Researcher: The target is lysozyme from Rhizophagus: MSLFKENFYDDPVGITTIGYGHNCKANKDSDKIKAPISIKEAEELLRKDLVKFEDYVNKQVPELNSNQFSAVVSFAYNLGCDKLRTSILLKKLKAGDTQGASEEFGRWVHAKRKRLPGLVRRREDERQLFLKK

The starting binder is a nanobody: QVQLVETGGGLVQAGGSLRLSCAASGNTSSYLGMGWFRQAPGKQRELVAAIYLFGILNYADSVKGRFTISRDNTKGSVYLQMNSLKPEDTAVYYCAALRVGPDGELTEYWGRGTQVTVSS

Computed backbone of the complex, before any changes:
């Protein structure tokens, strides 16, 4: 009885997930994880996810403030570092165009070629956090 | 110690709606996951909906399309919008939250629960 999930499941937008919300699509690791997993394995996945995405964003844009950093990490975690790397959002961040970057969050609202209300909400939450002083 | 307080339960007619809220007390502002569980008389407690870090969601099959979990990250609050309620949704609803505890261990905290009763 727990927020922990020992077996794979799909979230509402079709992302294969396990543990404490580990996104197997973003990490490209569903083939590397043998379910059922233990609570300890889920904790390790969660801690690695946080470190991995934080390190990537920090290497790409080290000058972000705390709110901007958290928003971009959330974006990268949901979509994968590959998607962030090729995004116009990241290009604008590297160019110092903070306002323009904030407007790019709203483009990323599709899964399986469908616009999903859950992604719309998530992108707007990320944009608001990004803009919060 | 983290305490979670559920509000918004009550009696509602079948087909109606309720919105549950869960607020953390004390010095906590961020959680790695939050969710709602329910327990009907004589049944085991079951997951209803969860929202994890970065917005990954899980819903029980029985509530998909009717219930929506959402979260206010700045307040550390989680909400459950329950639409098209059925008598089978009658249960005590519990809030749960996941965070790193004072000892550095990943710990789940639980609320006291709020009763939801759906009359036919």

Modeller: All structures and binding effects here are computed from modelled interfaces, not measured.

Researcher: Numbering each chain sequentially, how does changing the binder's asparagine 58 to alanine and leucine 106 to phenylalanine affect the bound state?

Modeller: It is predicted to be stabilised, and this mutant becomes the current lead. Ala58 still rests against the target's Tyr9. In CDR3, Phe106 keeps the target's Glu43 and Leu46, gives up Tyr20, and reaches Arg47 and Leu50. The larger ring may cover that helix better, though neither mutation is tested alone.

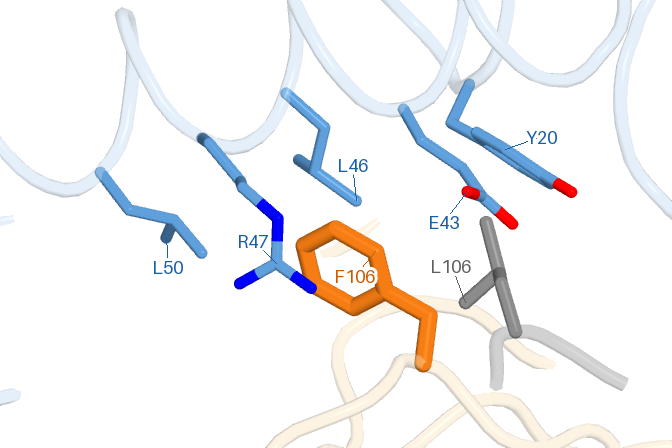
Leucine 106 to phenylalanine near the target's Tyr20, Glu43, Leu46, Arg47 and Leu50, with the old side chain gray, the new one orange and target residues blue. Dashes in these pictures mark polar contacts in a single prediction; the text counts only contacts that most of the models share.

Researcher: Do tyrosine 31 to isoleucine, leucine 53 to valine, isoleucine 56 to asparagine and tyrosine 59 to serine together favour binding?

Modeller: They favour it in the prediction, and all are carried forward. Position 31 has no steady contact either way. In CDR2, position 53 trades a light touch on the target's Leu50 for one on Tyr77. Asn56 keeps the target's Thr17 and Gly21 but leaves Asp11 and Ile15, while Ser59 leaves Pro12 and grazes Lys5. The binder's Phe54 regains the target's Leu50, and its Leu57 backbone gains a hydrogen bond to Tyr9. The loop may sit better as a whole.

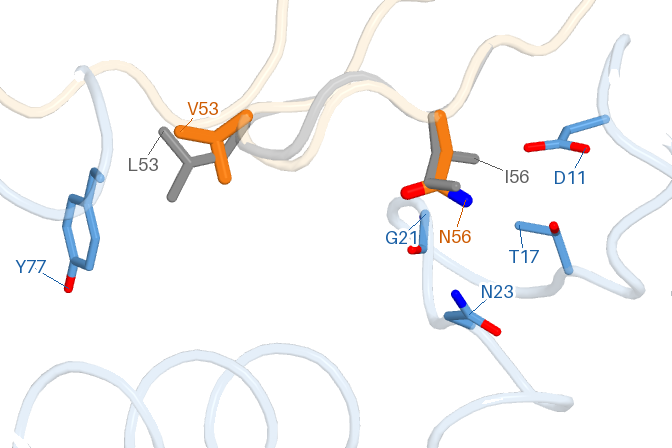
Isoleucine 56 to asparagine and leucine 53 to valine, overlaid in the new pose near the target's Asp11, Thr17, Gly21 and Tyr77.

Researcher: What consequence do asparagine 56 to leucine, alanine 58 to isoleucine, serine 59 to asparagine and leucine 98 to valine have?

Modeller: Predicted binding becomes much weaker, so the current lead stays. Leu56 exchanges the target's Thr17 for Asp11 and Asn23, Ile58 keeps Lys5 and Tyr9, Asn59 has no steady partner, and Val98 adds Leu3 to Tyr20. The pose shifts, costing the binder its Leu57 hydrogen bond and Phe106's contact with the target's Leu50. No single mutation can be blamed.

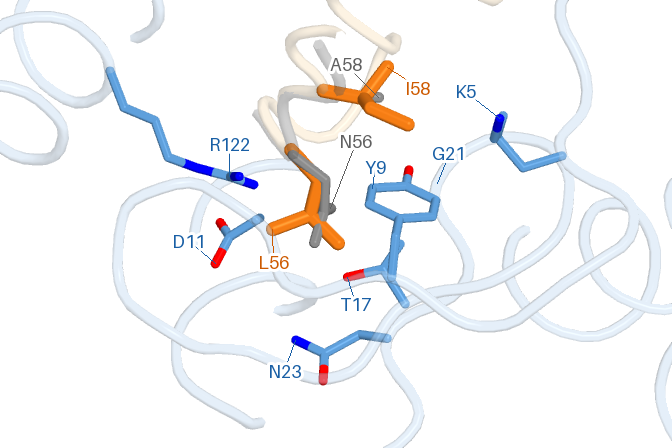
Asparagine 56 to leucine and alanine 58 to isoleucine, overlaid in the new pose near the target's Lys5, Tyr9, Asp11, Gly21 and Asn23.

Researcher: How would you characterise tyrosine 52 to leucine with valine 53 to tyrosine?

Modeller: The modelled bound state is strongly destabilised, with no reliable pose. In the current lead, Tyr52 lies against the target's Tyr20 and Gly21 and hydrogen bonds to its Leu3 backbone. A leucine side chain cannot make that bond, and a bulky Tyr53 might also crowd the loop.

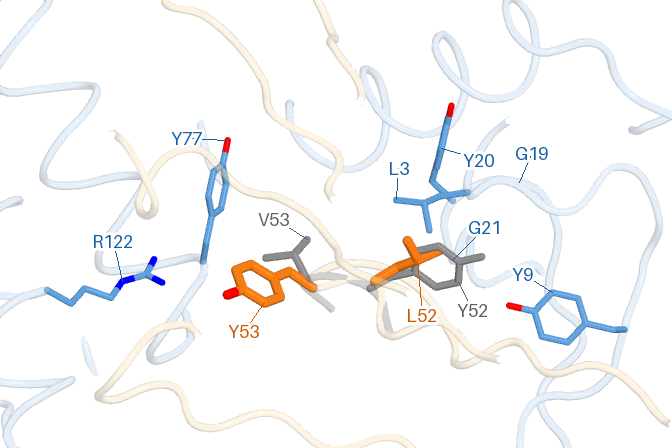
Tyrosine 52 to leucine and valine 53 to tyrosine, laid onto the earlier pose near the target's Leu3, Tyr20, Gly21 and Tyr77.

Researcher: Does alanine 96 to arginine with glutamate 108 to aspartate favour binding or disfavour it?

Modeller: The pair is predicted to disfavour it. The binder adopts a different pose, with Arg96 forming a salt bridge to the target's Glu43 where Ala96 touched Leu3. Glu108 hydrogen bonded to the target's Ser2, Tyr20 and Leu3 backbone, whereas Asp108 holds nothing steadily. It may be too short, or Arg96 may displace it.

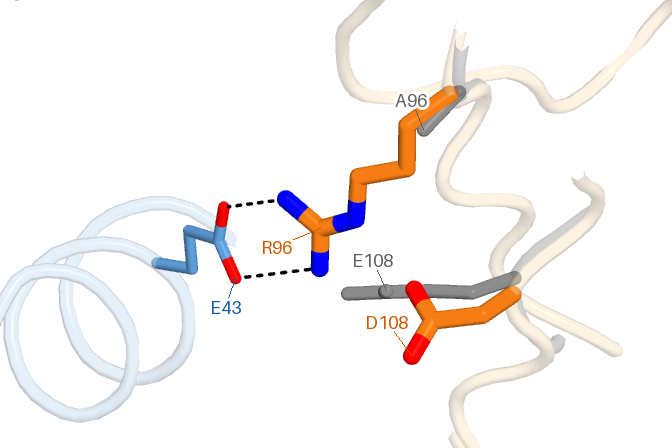
Glutamate 108 to aspartate and alanine 96 to arginine, overlaid in the new pose with the target's Glu43.

Researcher: What follows from tyrosine 52 to phenylalanine and asparagine 56 to phenylalanine?

Modeller: Binding is expected to be far weaker, and no dependable pose emerges. Phe52 lacks the hydroxyl needed to bond to the target's Leu3 backbone, while Phe56 brings a large ring where asparagine met the target's Thr17 and Gly21. Either could be responsible.

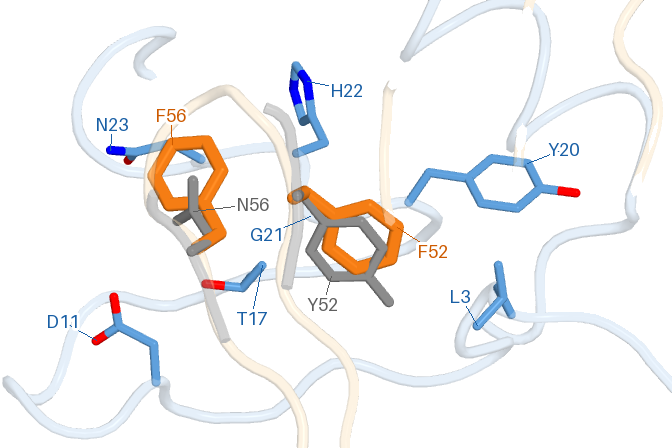
Tyrosine 52 to phenylalanine and asparagine 56 to phenylalanine near the target's Leu3, Thr17, Tyr20 and Gly21.

Researcher: What is the impact of tyrosine 52 to histidine on the bound state?

Modeller: It is destabilised in the model. His52 still meets the target's Tyr20 and Gly21 but loses the bond to Leu3, presumably for lack of reach. As the pose shifts, the binder's Leu57 loses its bond to the target's Tyr9. New contacts from the binder's Val53 and Phe54 apparently do not compensate.

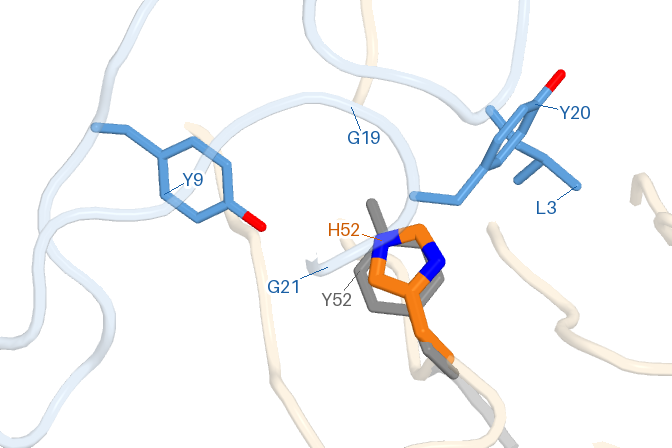
Tyrosine 52 to histidine, overlaid in the new pose near the target's Leu3, Tyr9, Tyr20 and Gly21.

Researcher: Is binding favoured by serine 29 to valine with glutamate 108 to phenylalanine?

Modeller: It is strongly disfavoured, by prediction. In a different pose, Val29 in CDR1 makes a backbone hydrogen bond to the target's Ser74, which serine only grazed, and touches Asp125 and Glu126. Phe108 lies against the target's Glu43 and Leu46, abandoning glutamate's hydrogen bonds. Both mutants lacking Glu108 bind differently in the model, suggesting it fixes the orientation, though each carries another mutation.

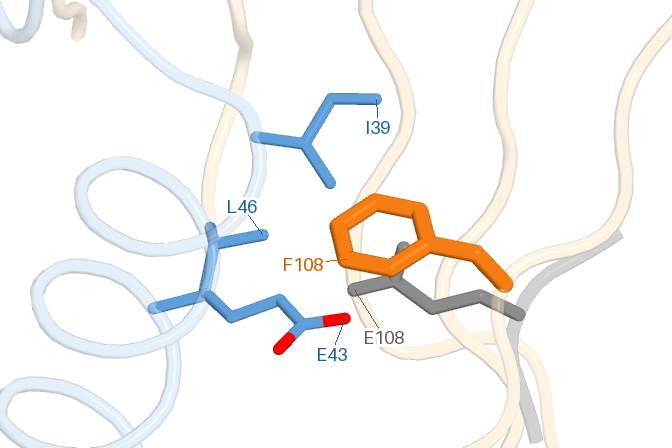
Glutamate 108 to phenylalanine, overlaid in the new pose near the target's Ile39, Glu43 and Leu46.

Researcher: What consequence does tyrosine 52 to leucine have by itself?

Modeller: Computed binding becomes much weaker. Leu52 retains the target's Tyr20 and Gly21 but not the Leu3 bond. The pose shifts, and the binder's Leu32 and Asn56 lose contacts too. Every replacement for Tyr52 fares worse, so its ring and hydroxyl probably work together.

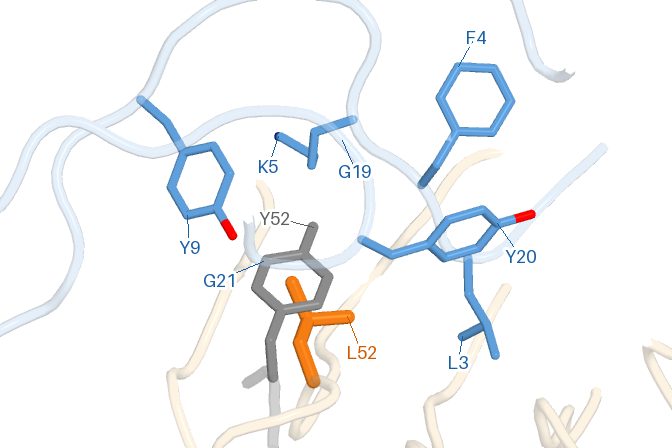
Tyrosine 52 to leucine near the target's Leu3, Tyr9, Tyr20 and Gly21.

Researcher: How does leucine 98 to glutamate affect the bound state?

Modeller: It is predicted to be greatly destabilised. Glu98 still touches the target's Tyr20 but puts a negative charge near its Glu43, which probably repels it. The binder's Glu108 also loses its bond to the target's Tyr20, and Phe106 loses Leu50.

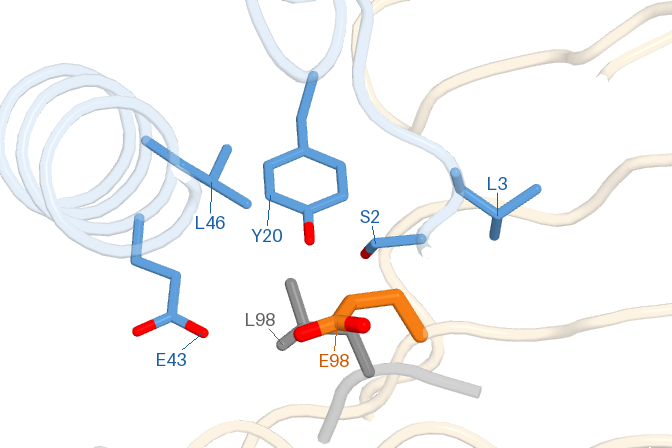
Leucine 98 to glutamate near the target's Tyr20, Glu43 and Leu46.

Researcher: Does proline 102 to serine favour binding or disfavour it?

Modeller: It favours predicted binding, and this mutant becomes the current lead. Neither residue steadily touches the target, so contacts do not explain the gain. Removing proline's backbone constraint might let CDR3 settle better.

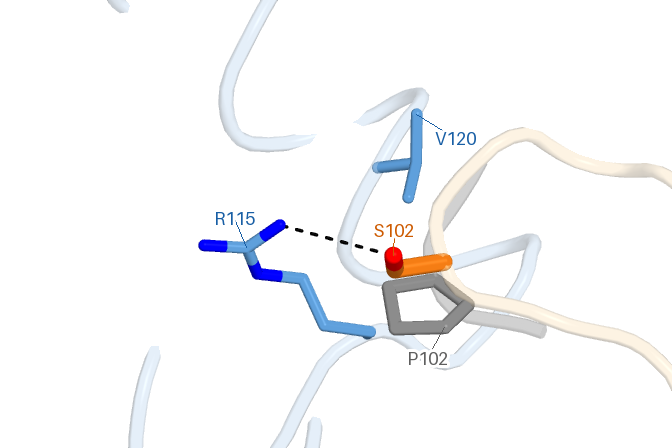
Proline 102 to serine, overlaid in the new pose with the target's Arg115 and Val120.

Researcher: What does serine 30 to arginine do to binding?

Modeller: Binding is modelled as weaker. Ser30 brushes the target's Tyr77, while Arg30 finds no steady partner. So small a contact change offers little explanation.

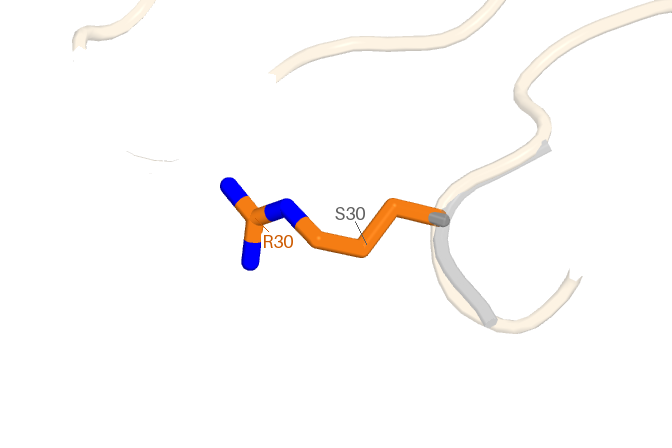
Serine 30 to arginine, overlaid in the new pose, with no target residue near enough to draw.

Researcher: How would you characterise the impact of asparagine 56 to glutamine?

Modeller: The predicted bound state is destabilised. In the current lead, Asn56 hydrogen bonds to the target's Asp11 and rests on Thr17 and Gly21. Gln56 keeps all that and adds a bond to Thr17, so the contacts do not account for the result. The longer side chain may cost more to hold in place.

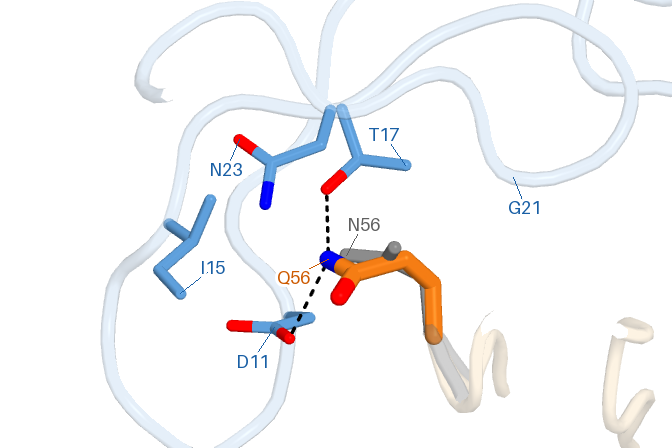
Asparagine 56 to glutamine, overlaid in the new pose near the target's Asp11, Thr17 and Gly21.

Researcher: Do threonine 28 to isoleucine and valine 100 to leucine favour binding?

Modeller: They strongly disfavour it in the prediction. Position 28 has no steady contact before or after, while Leu100 newly grazes the target's Arg47 and Leu50. The pose shifts and the binder's Val53 loses the target's Tyr77. Added bulk may nudge the binder aside, but the cause is not isolated.

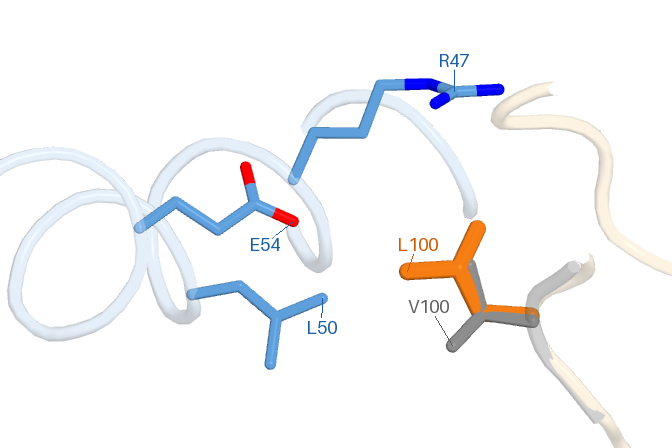
Valine 100 to leucine, overlaid in the new pose near the target's Arg47, Leu50 and Glu54.

Researcher: What consequence does phenylalanine 106 to arginine have?

Modeller: Predicted binding becomes much weaker, with no trustworthy pose. Phe106 covers the target's Glu43, Leu46 and Arg47. Arginine could in principle pair with Glu43, but it probably suits Leu46 poorly and may be repelled by Arg47.

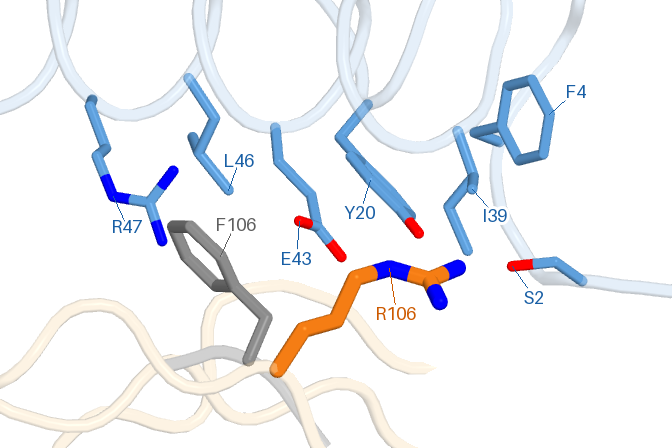
Phenylalanine 106 to arginine, laid onto the earlier pose near the target's Glu43, Leu46 and Arg47.

Researcher: Which design is best overall?

Modeller: The one carrying Ile31, Val53, Asn56, Ala58, Ser59, Ser102 and Phe106. It is predicted to bind far better than the start, with moderate confidence in the interface.

Its sequence is: QVQLVETGGGLVQAGGSLRLSCAASGNTSSILGMGWFRQAPGKQRELVAAIYVFGNLASADSVKGRFTISRDNTKGSVYLQMNSLKPEDTAVYYCAALRVGSDGEFTEYWGRGTQVTVSS

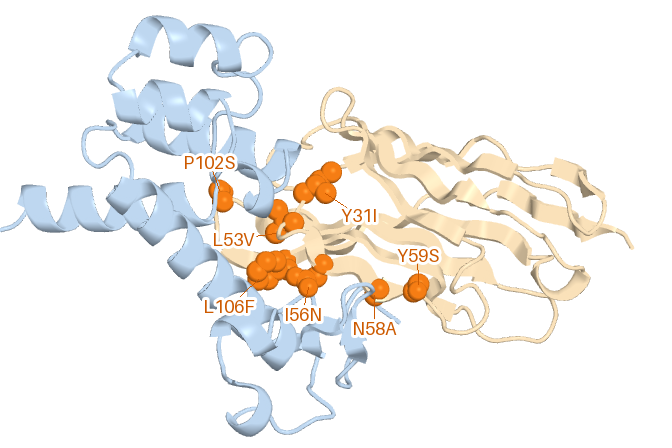
The final complex, with the target pale blue, the binder pale orange and side chains differing from the start as orange spheres.

Researcher: What does this target want from a binder?

Modeller: The predictions favour hydrogen bonds to the target's N-terminal loop: from tyrosine at binder position 52 to the Leu3 backbone and, less certainly, from glutamate at 108 to Ser2 and Leu3, as well as Tyr20. They favour hydrophobic side chains alongside, with Leu98 on the target's Tyr20 and Phe106 on the helix bearing Leu46. The binder's Leu32 and Phe54 cover the target's Leu50 and its Phe37 covers the N-terminus, though these are never varied. Near the target's Asp11, asparagine is preferred to glutamine at binder position 56, and serine is preferred to proline at 102.

They argue against replacing the binder's Tyr52 or Glu108, placing a negative charge at 98, or putting arginine at 30 or 106. New contacts are no guarantee of improvement, especially when the pose moves and established ones are lost.